# Fitting a nanobody to an acidic, partly hydrophobic face of an HD phosphohydrolase

The chemical problem at this site is that hydrophobic side chains sit right beside carboxylates. A binder has to cover the former while leaving the latter with water or a polar partner. The target is a metal-dependent phosphohydrolase (HD subdomain protein) from Streptosporangiaceae, possibly just one domain of it.

Target sequence: MARAGSSDCSTIETSQDVPGRTLEVPQGPAFIVNRMGQAEWARELARTILEEPLPRRWAHSQGVAAKAESLVPILGEEADLLIAAAWLHDIGYAPDLVDTGFHPLDGARYLRDVVEADGRLCRLVAHHTCAVNEARNRDLFDALTSEFGQERPELVEALTYCDMTTGPDGVPLDVTERLAEIHSRYGPEHLVSRSITASTPYILSAVRTVQAALEQSQTA

Starting nanobody: QVQLQESGGGLVQAGGSLRLSCAASGIISDKDLLAWYRQTPGKQRERIAIIFGPEFAMYVDSVKGRFTISRDDAKNTMYLQMNSLIPEDTAVYYCNLAETKRGRHRPFWGRGTQVTVSS

Predicted structure:
């Protein structure tokens, strides 16, 4: 086995703690400007970064954020953080933010170093949609995991659900249609397609888990 | 390399107003994050206002409603309008520009300007 740590994204049972690799981002007043409005400033930041250079990614981010808003019934106070992460998850694609070419890492580093955003937000963006599997295929696993820890499994699953049930133009899609769209766009031999293939068991499990929680909240 | 220079600080009576200016040596992009910080002796530097793009601003609660951050792209200058000043606003004020190009972020700081609010 070439790399450890993929187990958190390969199966649902791998949400156990990963020893010795987490780098805590300091938290304090400088990282939280407005507790009631983290989602609001995240939207405006995402618009500033994405709307002009990448209008399709901007549309996608709007759709992912809208899906995140539908999870308020199951996330309560955590929903604001999820919605902020949904707005910001793809900012690393923006030309001015590209450094490694790996958008989860590039976006999270911008949030940490430039925005001085909440550490939990940075971790969600860094690891969105099984980023560790793509990181391995890019030789960036050590960089990603040494700089950013995993967030709570419920939030990581929720963000995966939102991203993987939203199409590239921001329109809701079934997860199987979304997976097919990604493979069609990149082709089966592209590193992104191989990474998504490795992540598919986790993605399907996360989507089922969130859907079940939503159904349960509506019958309770 | 961008150089930043604050001006407009000084001594002011409680209830008064000041306008701080921060001149940049280069062009300010709407993708640059612009901020004002302040620092009192013995405390950590506090970010009190930020502006994203041309119009979106955020403030900490202690200055919201009294302070306004703005930018003038034609002059490569940002401002902090400070109204209804209280002695607790006494600090060194710093402007900050976070430039992000080609995936690299480069923070630039001014040298600071003293604001003293007397009772």
């Amino acid at each position: 086995m070439a790399r450890a740590g993929s187990s958190d994204c390969s199966t649902i049972e791998t949400s156990q703690d990963v020893p010795g690799r987490t780098l805590e981002v300091p938290q304090g007043p400088a990282f939280i400007v407005n507790r009631m409005g983290q989602a609001e400033w995240a939207r405006e930041l995402a618009r500033t970064i994405l709307e002009e250079p990448l209008p399709r990614r901007w549309a996608h981010s709007q759709g992912v954020a809208a899906k995140a808003e539908s999870l308020v019934p199951i996330l309560g106070e955590e929903a604001d953080l999820l919605i902020a992460a949904a707005w910001l998850h793809d900012i690393g694609y923006a030309p001015d933010l590209v450094d490694t070419g790996f958008h989860p890492l590039d976006g999270a580093r911008y949030l940490r170093d430039v925005v001085e955003a909440d550490g939990r937000l940075c971790r969600l963006v860094a690891h969105h949609t099984c980023a560790v599997n793509e990181a391995r295929n890019r030789d960036l696993f050590d960089a990603l995991t040494s700089e950013f820890g995993q967030e709570r499994p419920e939030l990581v699953e929720a963000l995966t659900y939102c991203d993987m049930t939203t199409g590239p133009d921001g329109v809701p899609l079934d997860v199987t249609e979304r997976l097919a769209e990604i493979h069609s766009r990149y082709g089966p031999e592209h590193l992104v397609s191989r990474s998504i293939t490795a992540s598919t068991p986790y993605i399907l499990s996360a989507v089922r888990t969130v859907q079940a929680a939503l159904e349960q909240s509506q019958t309770a | 390399q961008v150089q930043l220079q604050e001006s407009g600080g000084g001594l002011v009576q409680a209830g008064g107003s000041l306008r701080l200016s921060c001149a940049a040596s280069g062009i300010i992009s709407d993708k640059d994050l612009l901020a004002w910080y302040r620092q009192t002796p013995g405390k950590q530097r506090e970010r009190i206002a930020i502006i994203f793009g041309p119009e979106f601003a955020m403030y900490v609660d202690s200055v919201k409603g009294r302070f306004t951050i703005s930018r003038d792209d034609a002059k490569n200058t940002m401002y902090l309008q400070m109204n209804s000043l209280i002695p607790e606003d006494t600090a060194v004020y710093y402007c900050n520009l976070a430039e992000t190009k080609r995936g690299r972020h480069r923070p630039f700081w001014g040298r600071g300007t003293q604001v003293t609010v007397s009772s």

Numbering runs sequentially along each chain, with no antibody scheme. Every structure here is predicted, and every effect comes from comparing computed interfaces, with nothing measured. Each step makes substitutions in the best design so far, called the reference.

## The starting contacts of the three CDRs

Step 1. Taken together, K31D, A98L and T100L appear to strongly disfavor predicted binding. The variant has no reliable pose, so the old contacts are our only guide. Binder Lys31 forms a salt bridge with target Glu52 and lies against Asp96, where an aspartate would plausibly be repelled. Binder Thr100 rests on target Leu97 and Tyr110, and Ala98 grazes Val114, so leucines might also crowd the interface. The reference stays.

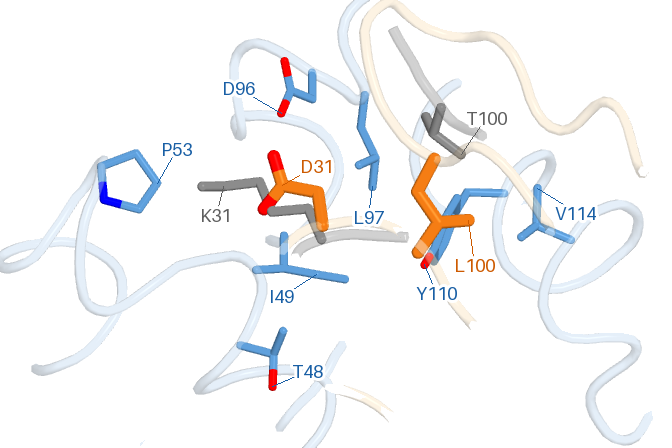
T100L and K31D, laid onto the earlier pose near target Asp96, Leu97 and Tyr110, with old side chains gray, new ones orange and target residues blue. The close-ups each come from a single predicted structure, whose polar contacts are dashed; the discussion ignores those that don't recur across predictions.

Step 2. The predicted consequence of F56N and M58Q is weakened binding, and neither is kept. In the reference, binder Phe56 lies on target Trp41 and Glu44, and Met58 on Val33 and Trp41. Polar amides are probably poor cover for that indole, though the variant cannot be placed well enough to check.

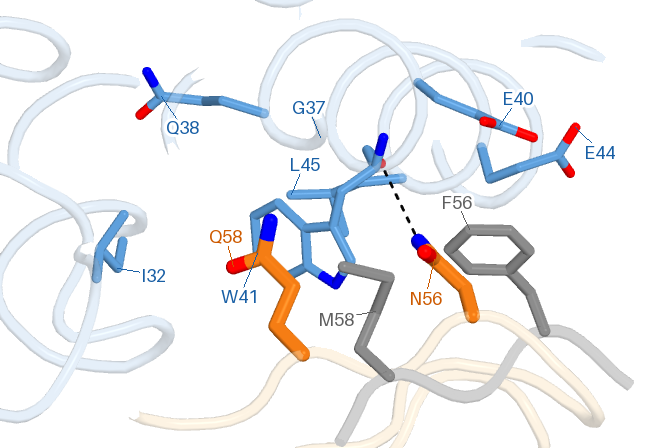
F56N and M58Q near target Trp41 and Glu44.

Step 3. The variant with L33V, R102Y and G103N is predicted to bind far less strongly and is dropped. Binder Leu33 touches target Val114, while the backbones of Arg102 and Gly103 hydrogen-bond to the backbone of target Asp96, with Gly103 also reaching Val98. No convincing pose emerges. Glycine allows conformations that other residues resist, so losing it is one possible cause.

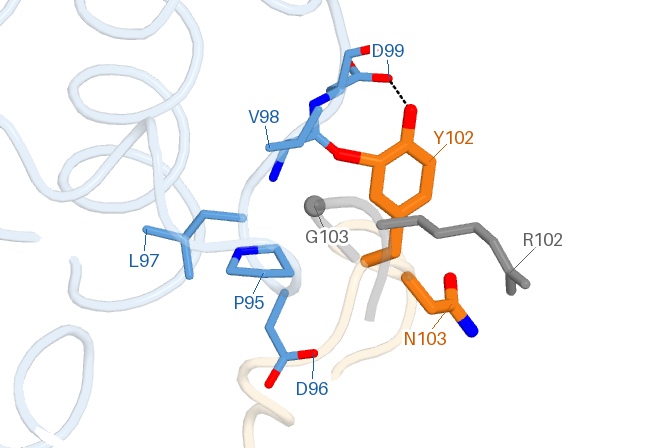
R102Y and G103N beside the target stretch from Pro95 to Asp99.

Step 4. In the presence of F52Y, modelled binding appears greatly diminished. Binder Phe52 sits against target Trp41 and Leu45, and adding just a hydroxyl leaves the pose uncertain. A reasonable inference is that this spot offers the hydroxyl no partner to replace water. Phe52 stays.

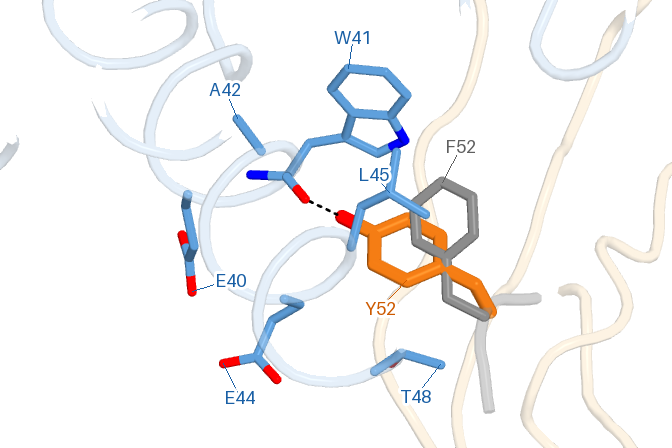
F52Y near target Trp41 and Leu45.

Step 5. Under M58L, R102S and P107F, predicted affinity goes up, and this variant becomes the reference. Binder Leu58 keeps methionine's contact with target Trp41 but not with Val33. Ser102 retains the backbone bond to target Asp96, which evidently does not need arginine. Phe107 reaches target Val114, where proline had no steady contact. That added hydrophobic cover is an attractive explanation, but the three substitutions share the credit.

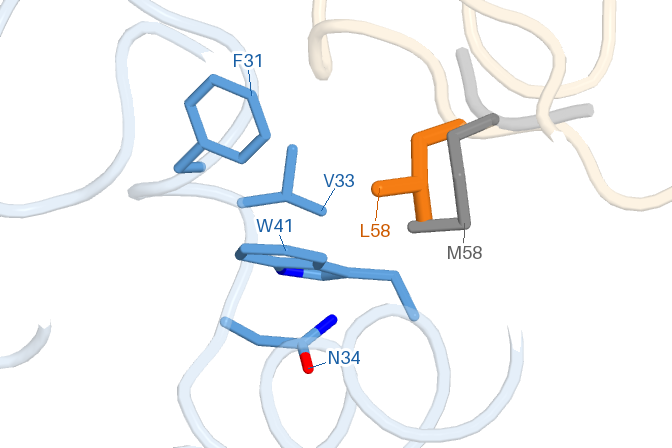
M58L near target Val33 and Trp41.

## The Asp96 region and its neighbors

Step 6. As a set, Y59H, G103E and H105Q appear to disfavor computed binding heavily, and all are discarded. Binder Tyr59 only brushes the target, whereas His105 lies on target Tyr110 and Val114. Glutamine gives up that ring, and Glu103 would put a negative charge near target Asp96 and Asp99. Either could matter, but there is no dependable pose to inspect.

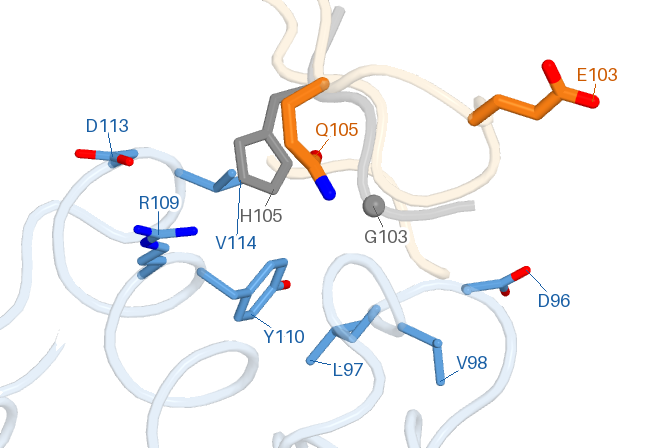
H105Q and G103E near target Asp96, Val98, Tyr110 and Val114.

Step 7. The expected consequence of K31T, E55D and R104K is strengthened binding, so all three carry forward. At binder position 31, the salt bridge to target Glu52 gives way to a threonine hydrogen bond with Asp96. Lys104 forms a salt bridge to target Asp99 that arginine did not, while position 55 still makes no steady contact. The new polar pairs may outweigh a new liability, since binder Asp30 now sits close to target Glu52.

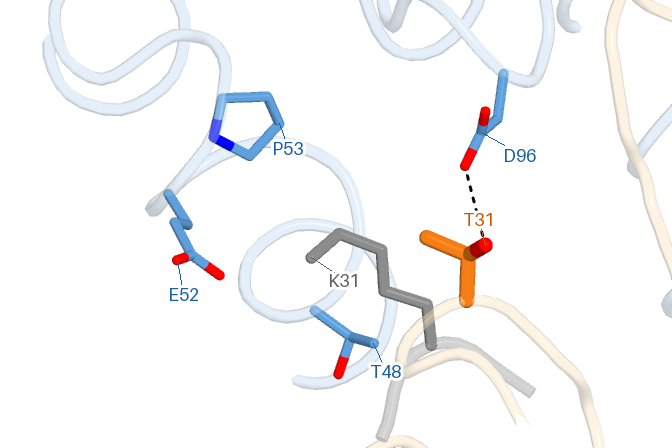
K31T near target Thr48, Glu52 and Asp96.

Step 8. The A98V and G103L variant probably binds much less strongly, going by the prediction, and the reference holds. It has no trustworthy pose. Binder Ala98 only skims target Val114, whereas Gly103 bonds to the backbone of Asp96 and Val98. Asparagine, glutamate and leucine at 103 have now all accompanied a lost pose, which suggests a need for glycine, although none is tested alone.

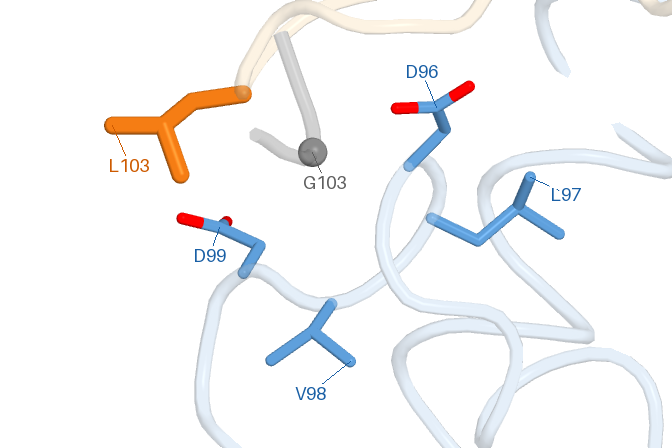
G103L, laid onto the earlier pose beside target Asp96 to Asp99.

Step 9. With T31S and L33K present, predicted binding appears sharply diminished, and both are rejected. Binder Ser31 keeps the hydrogen bond to target Asp96. Lys33 touches target Val114 but loses leucine's contact with Val115. Elsewhere the packing rearranges: binder Phe52 leaves target Trp41 for Val115, and Ser102 loses its backbone bond. Placing a charge against the valines seems the likelier culprit.

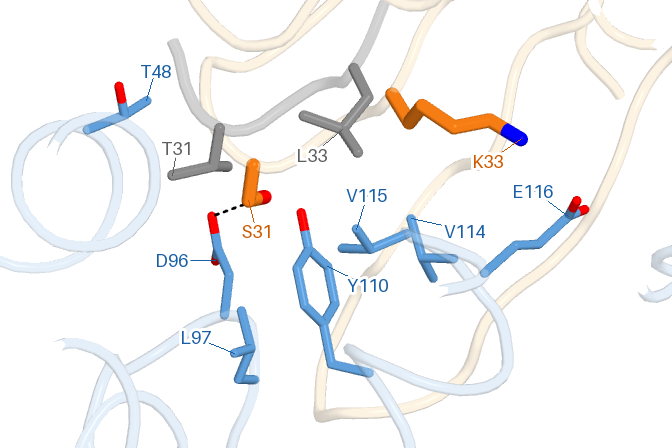
T31S and L33K near target Asp96, Val114 and Val115.

Step 10. Under D30H and A57G, computed affinity rises, giving a new reference. Binder His30 hydrogen-bonds to target Glu52, where aspartate had brought a like charge. Position 57 makes no steady contact before or after, and binder Phe52 adds a contact with target Val115. Turning repulsion into a hydrogen bond plausibly helps, though a contribution from the glycine cannot be excluded.

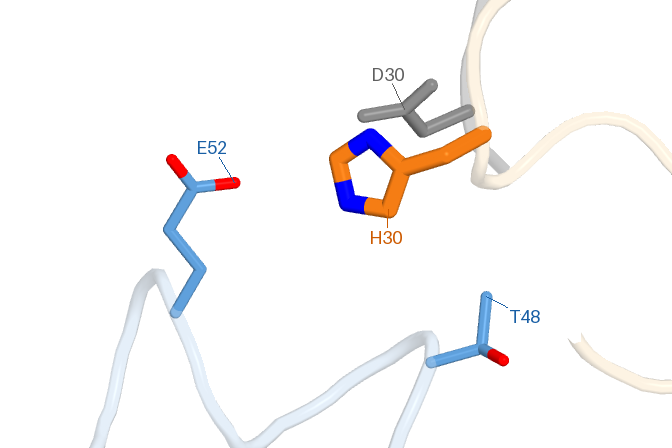
D30H near target Thr48 and Glu52.

## The Trp41 helix and the valine patch

Step 11. Taken together, L58F, Y59P and T100P appear to disfavor predicted binding by a wide margin, so none is kept. Binder Phe58 still meets target Trp41, Pro100 still meets Leu97 and Tyr110, and position 59 stays out of steady contact. However, binder Phe56 loses target Glu40 and Trp41, and Thr31 trades its current contact with Thr48 for a bond to Asp96. The prolines may distort the backbone, or Phe58 may displace its neighbor.

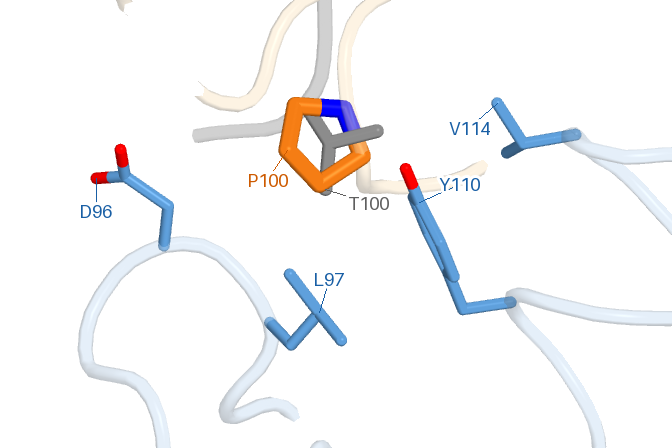
T100P near target Leu97 and Tyr110.

Step 12. The modelled consequence of L33F, F52R and F56Q is severely weakened binding, and the reference is unchanged. In the reference, binder Leu33 covers target Val114 and Val115, Phe52 covers Trp41, Leu45 and Val115, and Phe56 covers Glu40, Trp41 and Glu44. The variant finds no credible pose. Swapping both rings for charged or polar groups presumably removes too much hydrophobic surface.

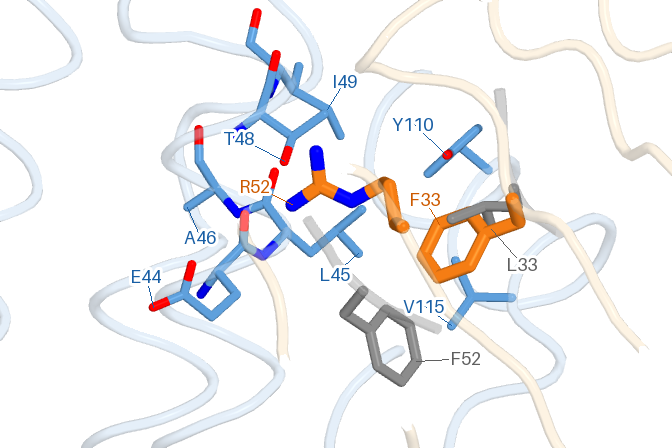
F52R and L33F, laid onto the earlier pose near target Leu45, Tyr110 and Val115.

Step 13. The variant carrying F52L, S102F and F107I is expected to bind far less strongly and is set aside. Binder Leu52 keeps target Trp41 and Leu45 but misses Val115, and Ile107 loses Val114. Binder Thr31 and His105 also slip off target Thr48 and Tyr110, respectively. Phe102 keeps the backbone bond to target Asp96, so the shorter reach at 52 and 107 is the more natural suspect.

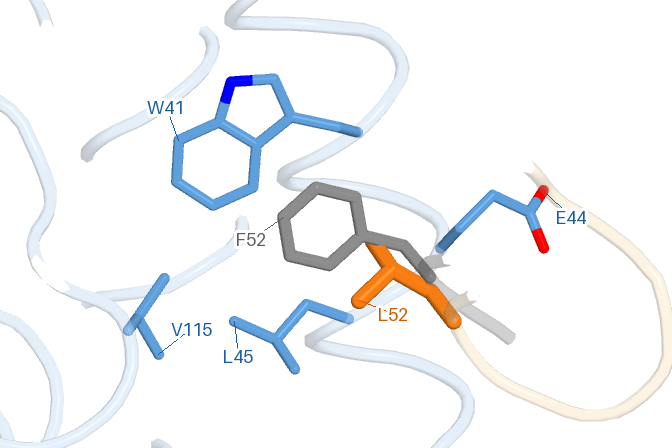
F52L near target Trp41, Leu45 and Val115.

Step 14. In the presence of F52W, predicted binding appears diminished, and phenylalanine stays. The indole keeps target Trp41 and Leu45 and adds Val33 and Glu44, but loses Val115. Binder Leu33 also loses that valine, and Thr31 leaves target Thr48. The bigger ring seems to make its contacts at its neighbors' expense. It does less harm than tyrosine did in an earlier reference, so size alone cannot explain this position.

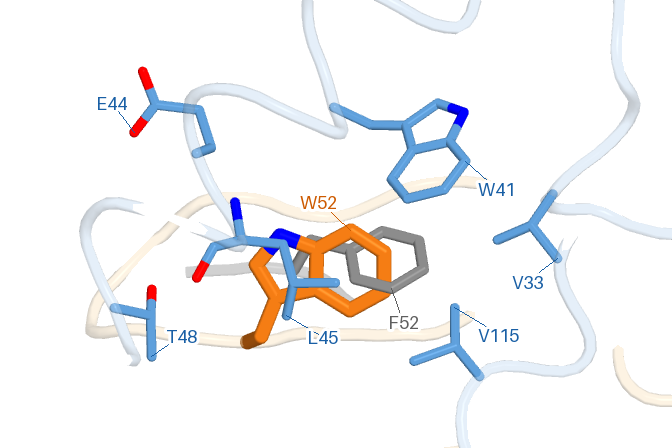
F52W among target Val33, Trp41, Glu44, Leu45 and Val115.

## The edges of the interface

Step 15. Under T31K, predicted affinity holds roughly steady, so the reference keeps threonine. Binder residue 31 exchanges packing on target Thr48 for a salt bridge with Asp96. Binder Arg47 also picks up target Glu116, and Leu58 picks up Val33. The trade looks even, perhaps because an exposed salt bridge must compete with water.

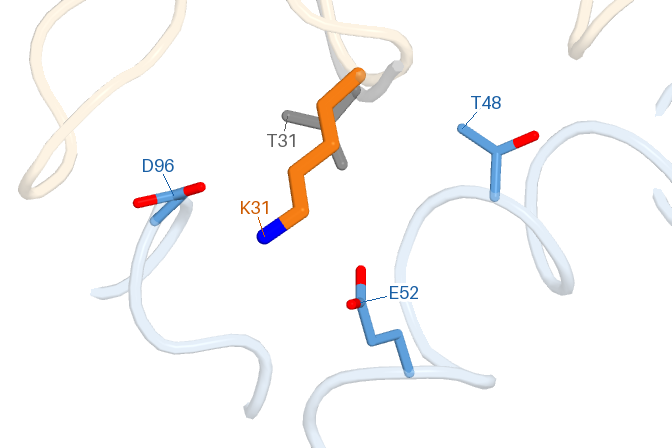
T31K near target Thr48, Glu52 and Asp96.

Step 16. Taken on its own, E99R appears to favor computed binding, and it joins the reference. Neither side chain at binder position 99 touches the target steadily, and the only contact gained is binder Arg47 against target Glu116. The contacts do not really explain the result. Reversing a negative charge near an acidic surface may help at longer range.

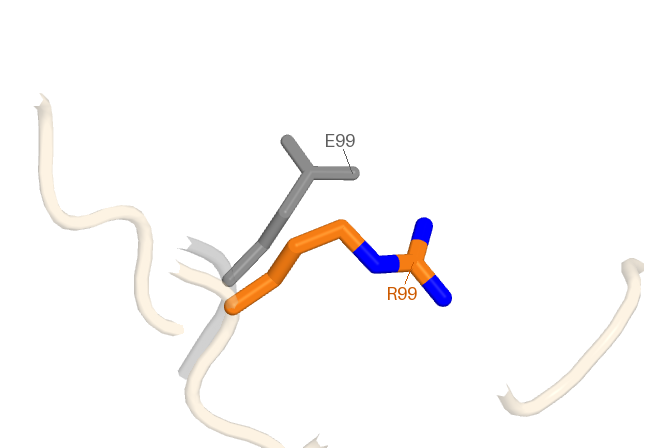
E99R, with no target residue close enough to be drawn.

Step 17. The predicted consequence of G53L and S102A is greatly weakened binding, and both are dropped. Binder Gly53 only grazes target Thr48, while Leu53 gains a backbone hydrogen bond to it. Yet the pose shifts, with binder Thr31 losing target Thr48 and Phe52 losing Val115. Since Ala102 preserves the backbone bond to target Asp96, the bulk at 53 may be what moves the binder.

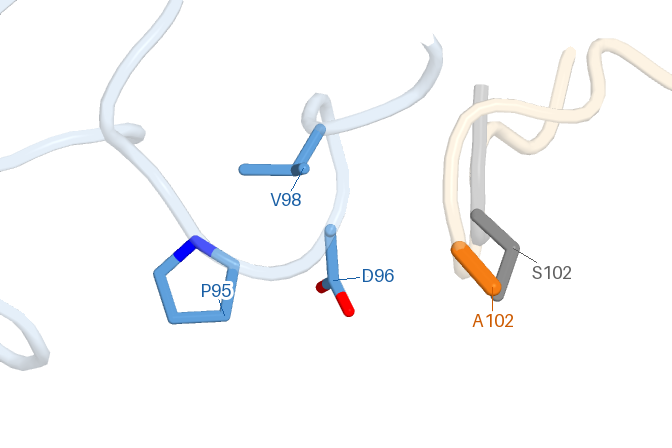
S102A near target Pro95, Asp96 and Val98.

Step 18. The variant with F56H, K101T and S102F probably binds about as strongly in the model, so the reference stands. Binder His56 covers target Glu40, Trp41 and Glu44 as phenylalanine does, suggesting that a flat ring suffices. Thr101 gives up lysine's salt bridge to target Asp96, while Phe102 keeps the backbone bond. Gains and losses could be canceling, but S102F now looks a less likely cause of the drop in step 13.

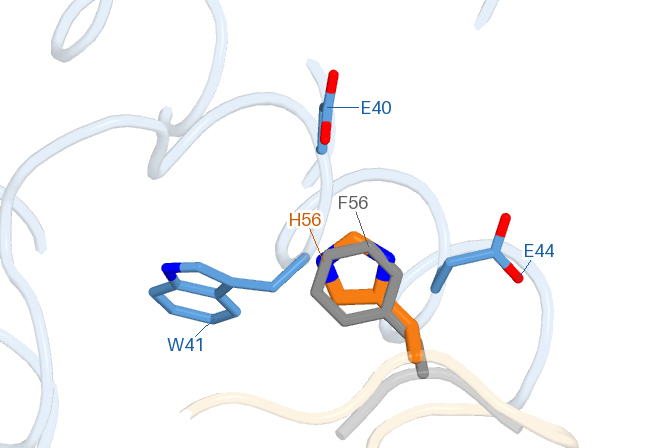
F56H against target Glu40, Trp41 and Glu44.

## The whole interface

The best design is the reference from step 16, which carries D30H, K31T, E55D, A57G, M58L, E99R, R102S, R104K and P107F. It is predicted to bind far better than the start, and its interface is modelled with confidence.

Final nanobody: QVQLQESGGGLVQAGGSLRLSCAASGIISHTDLLAWYRQTPGKQRERIAIIFGPDFGLYVDSVKGRFTISRDDAKNTMYLQMNSLIPEDTAVYYCNLARTKSGKHRFFWGRGTQVTVSS

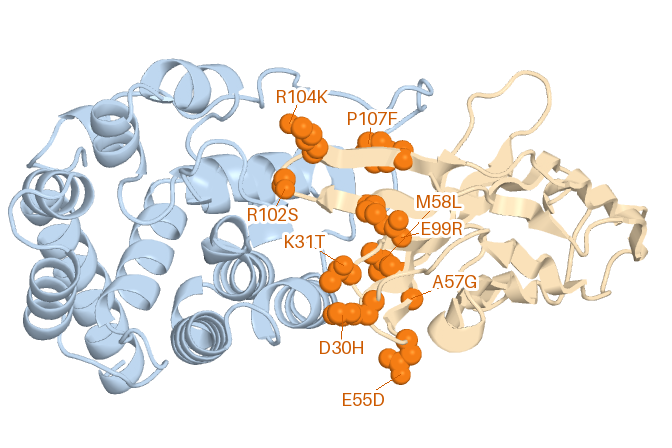
The final complex, with the target pale blue, the binder pale orange and side chains that differ from the start as orange spheres.

The predictions favor close-fitting cover for two hydrophobic patches on the target. Around Trp41 and Leu45, that means binder Phe52, a flat ring at 56 and leucine at 58. Around Leu97, Tyr110, Val114 and Val115, it means binder Leu33, Thr100, His105 and Phe107, with framework Arg47 bonding to the Val115 backbone. The preference for Phe52 is the best supported, since both tyrosine and tryptophan fare worse as single substitutions.

Along target Asp96 to Val98, the predictions favor backbone pairing through binder Gly103 and position 102, which tolerates quite different side chains. Near the target's acids they favor neutral or positive residues, such as binder His30, threonine or lysine at 31, and Arg99, although an added salt bridge does not guarantee a gain.

They disfavor acids facing Glu52 or Asp96, charges or amides over the hydrophobic patches, prolines at 59 and 100, and side chains in place of Gly53 or Gly103. Those warnings come mostly from combined substitutions, so each is tentative for any one position.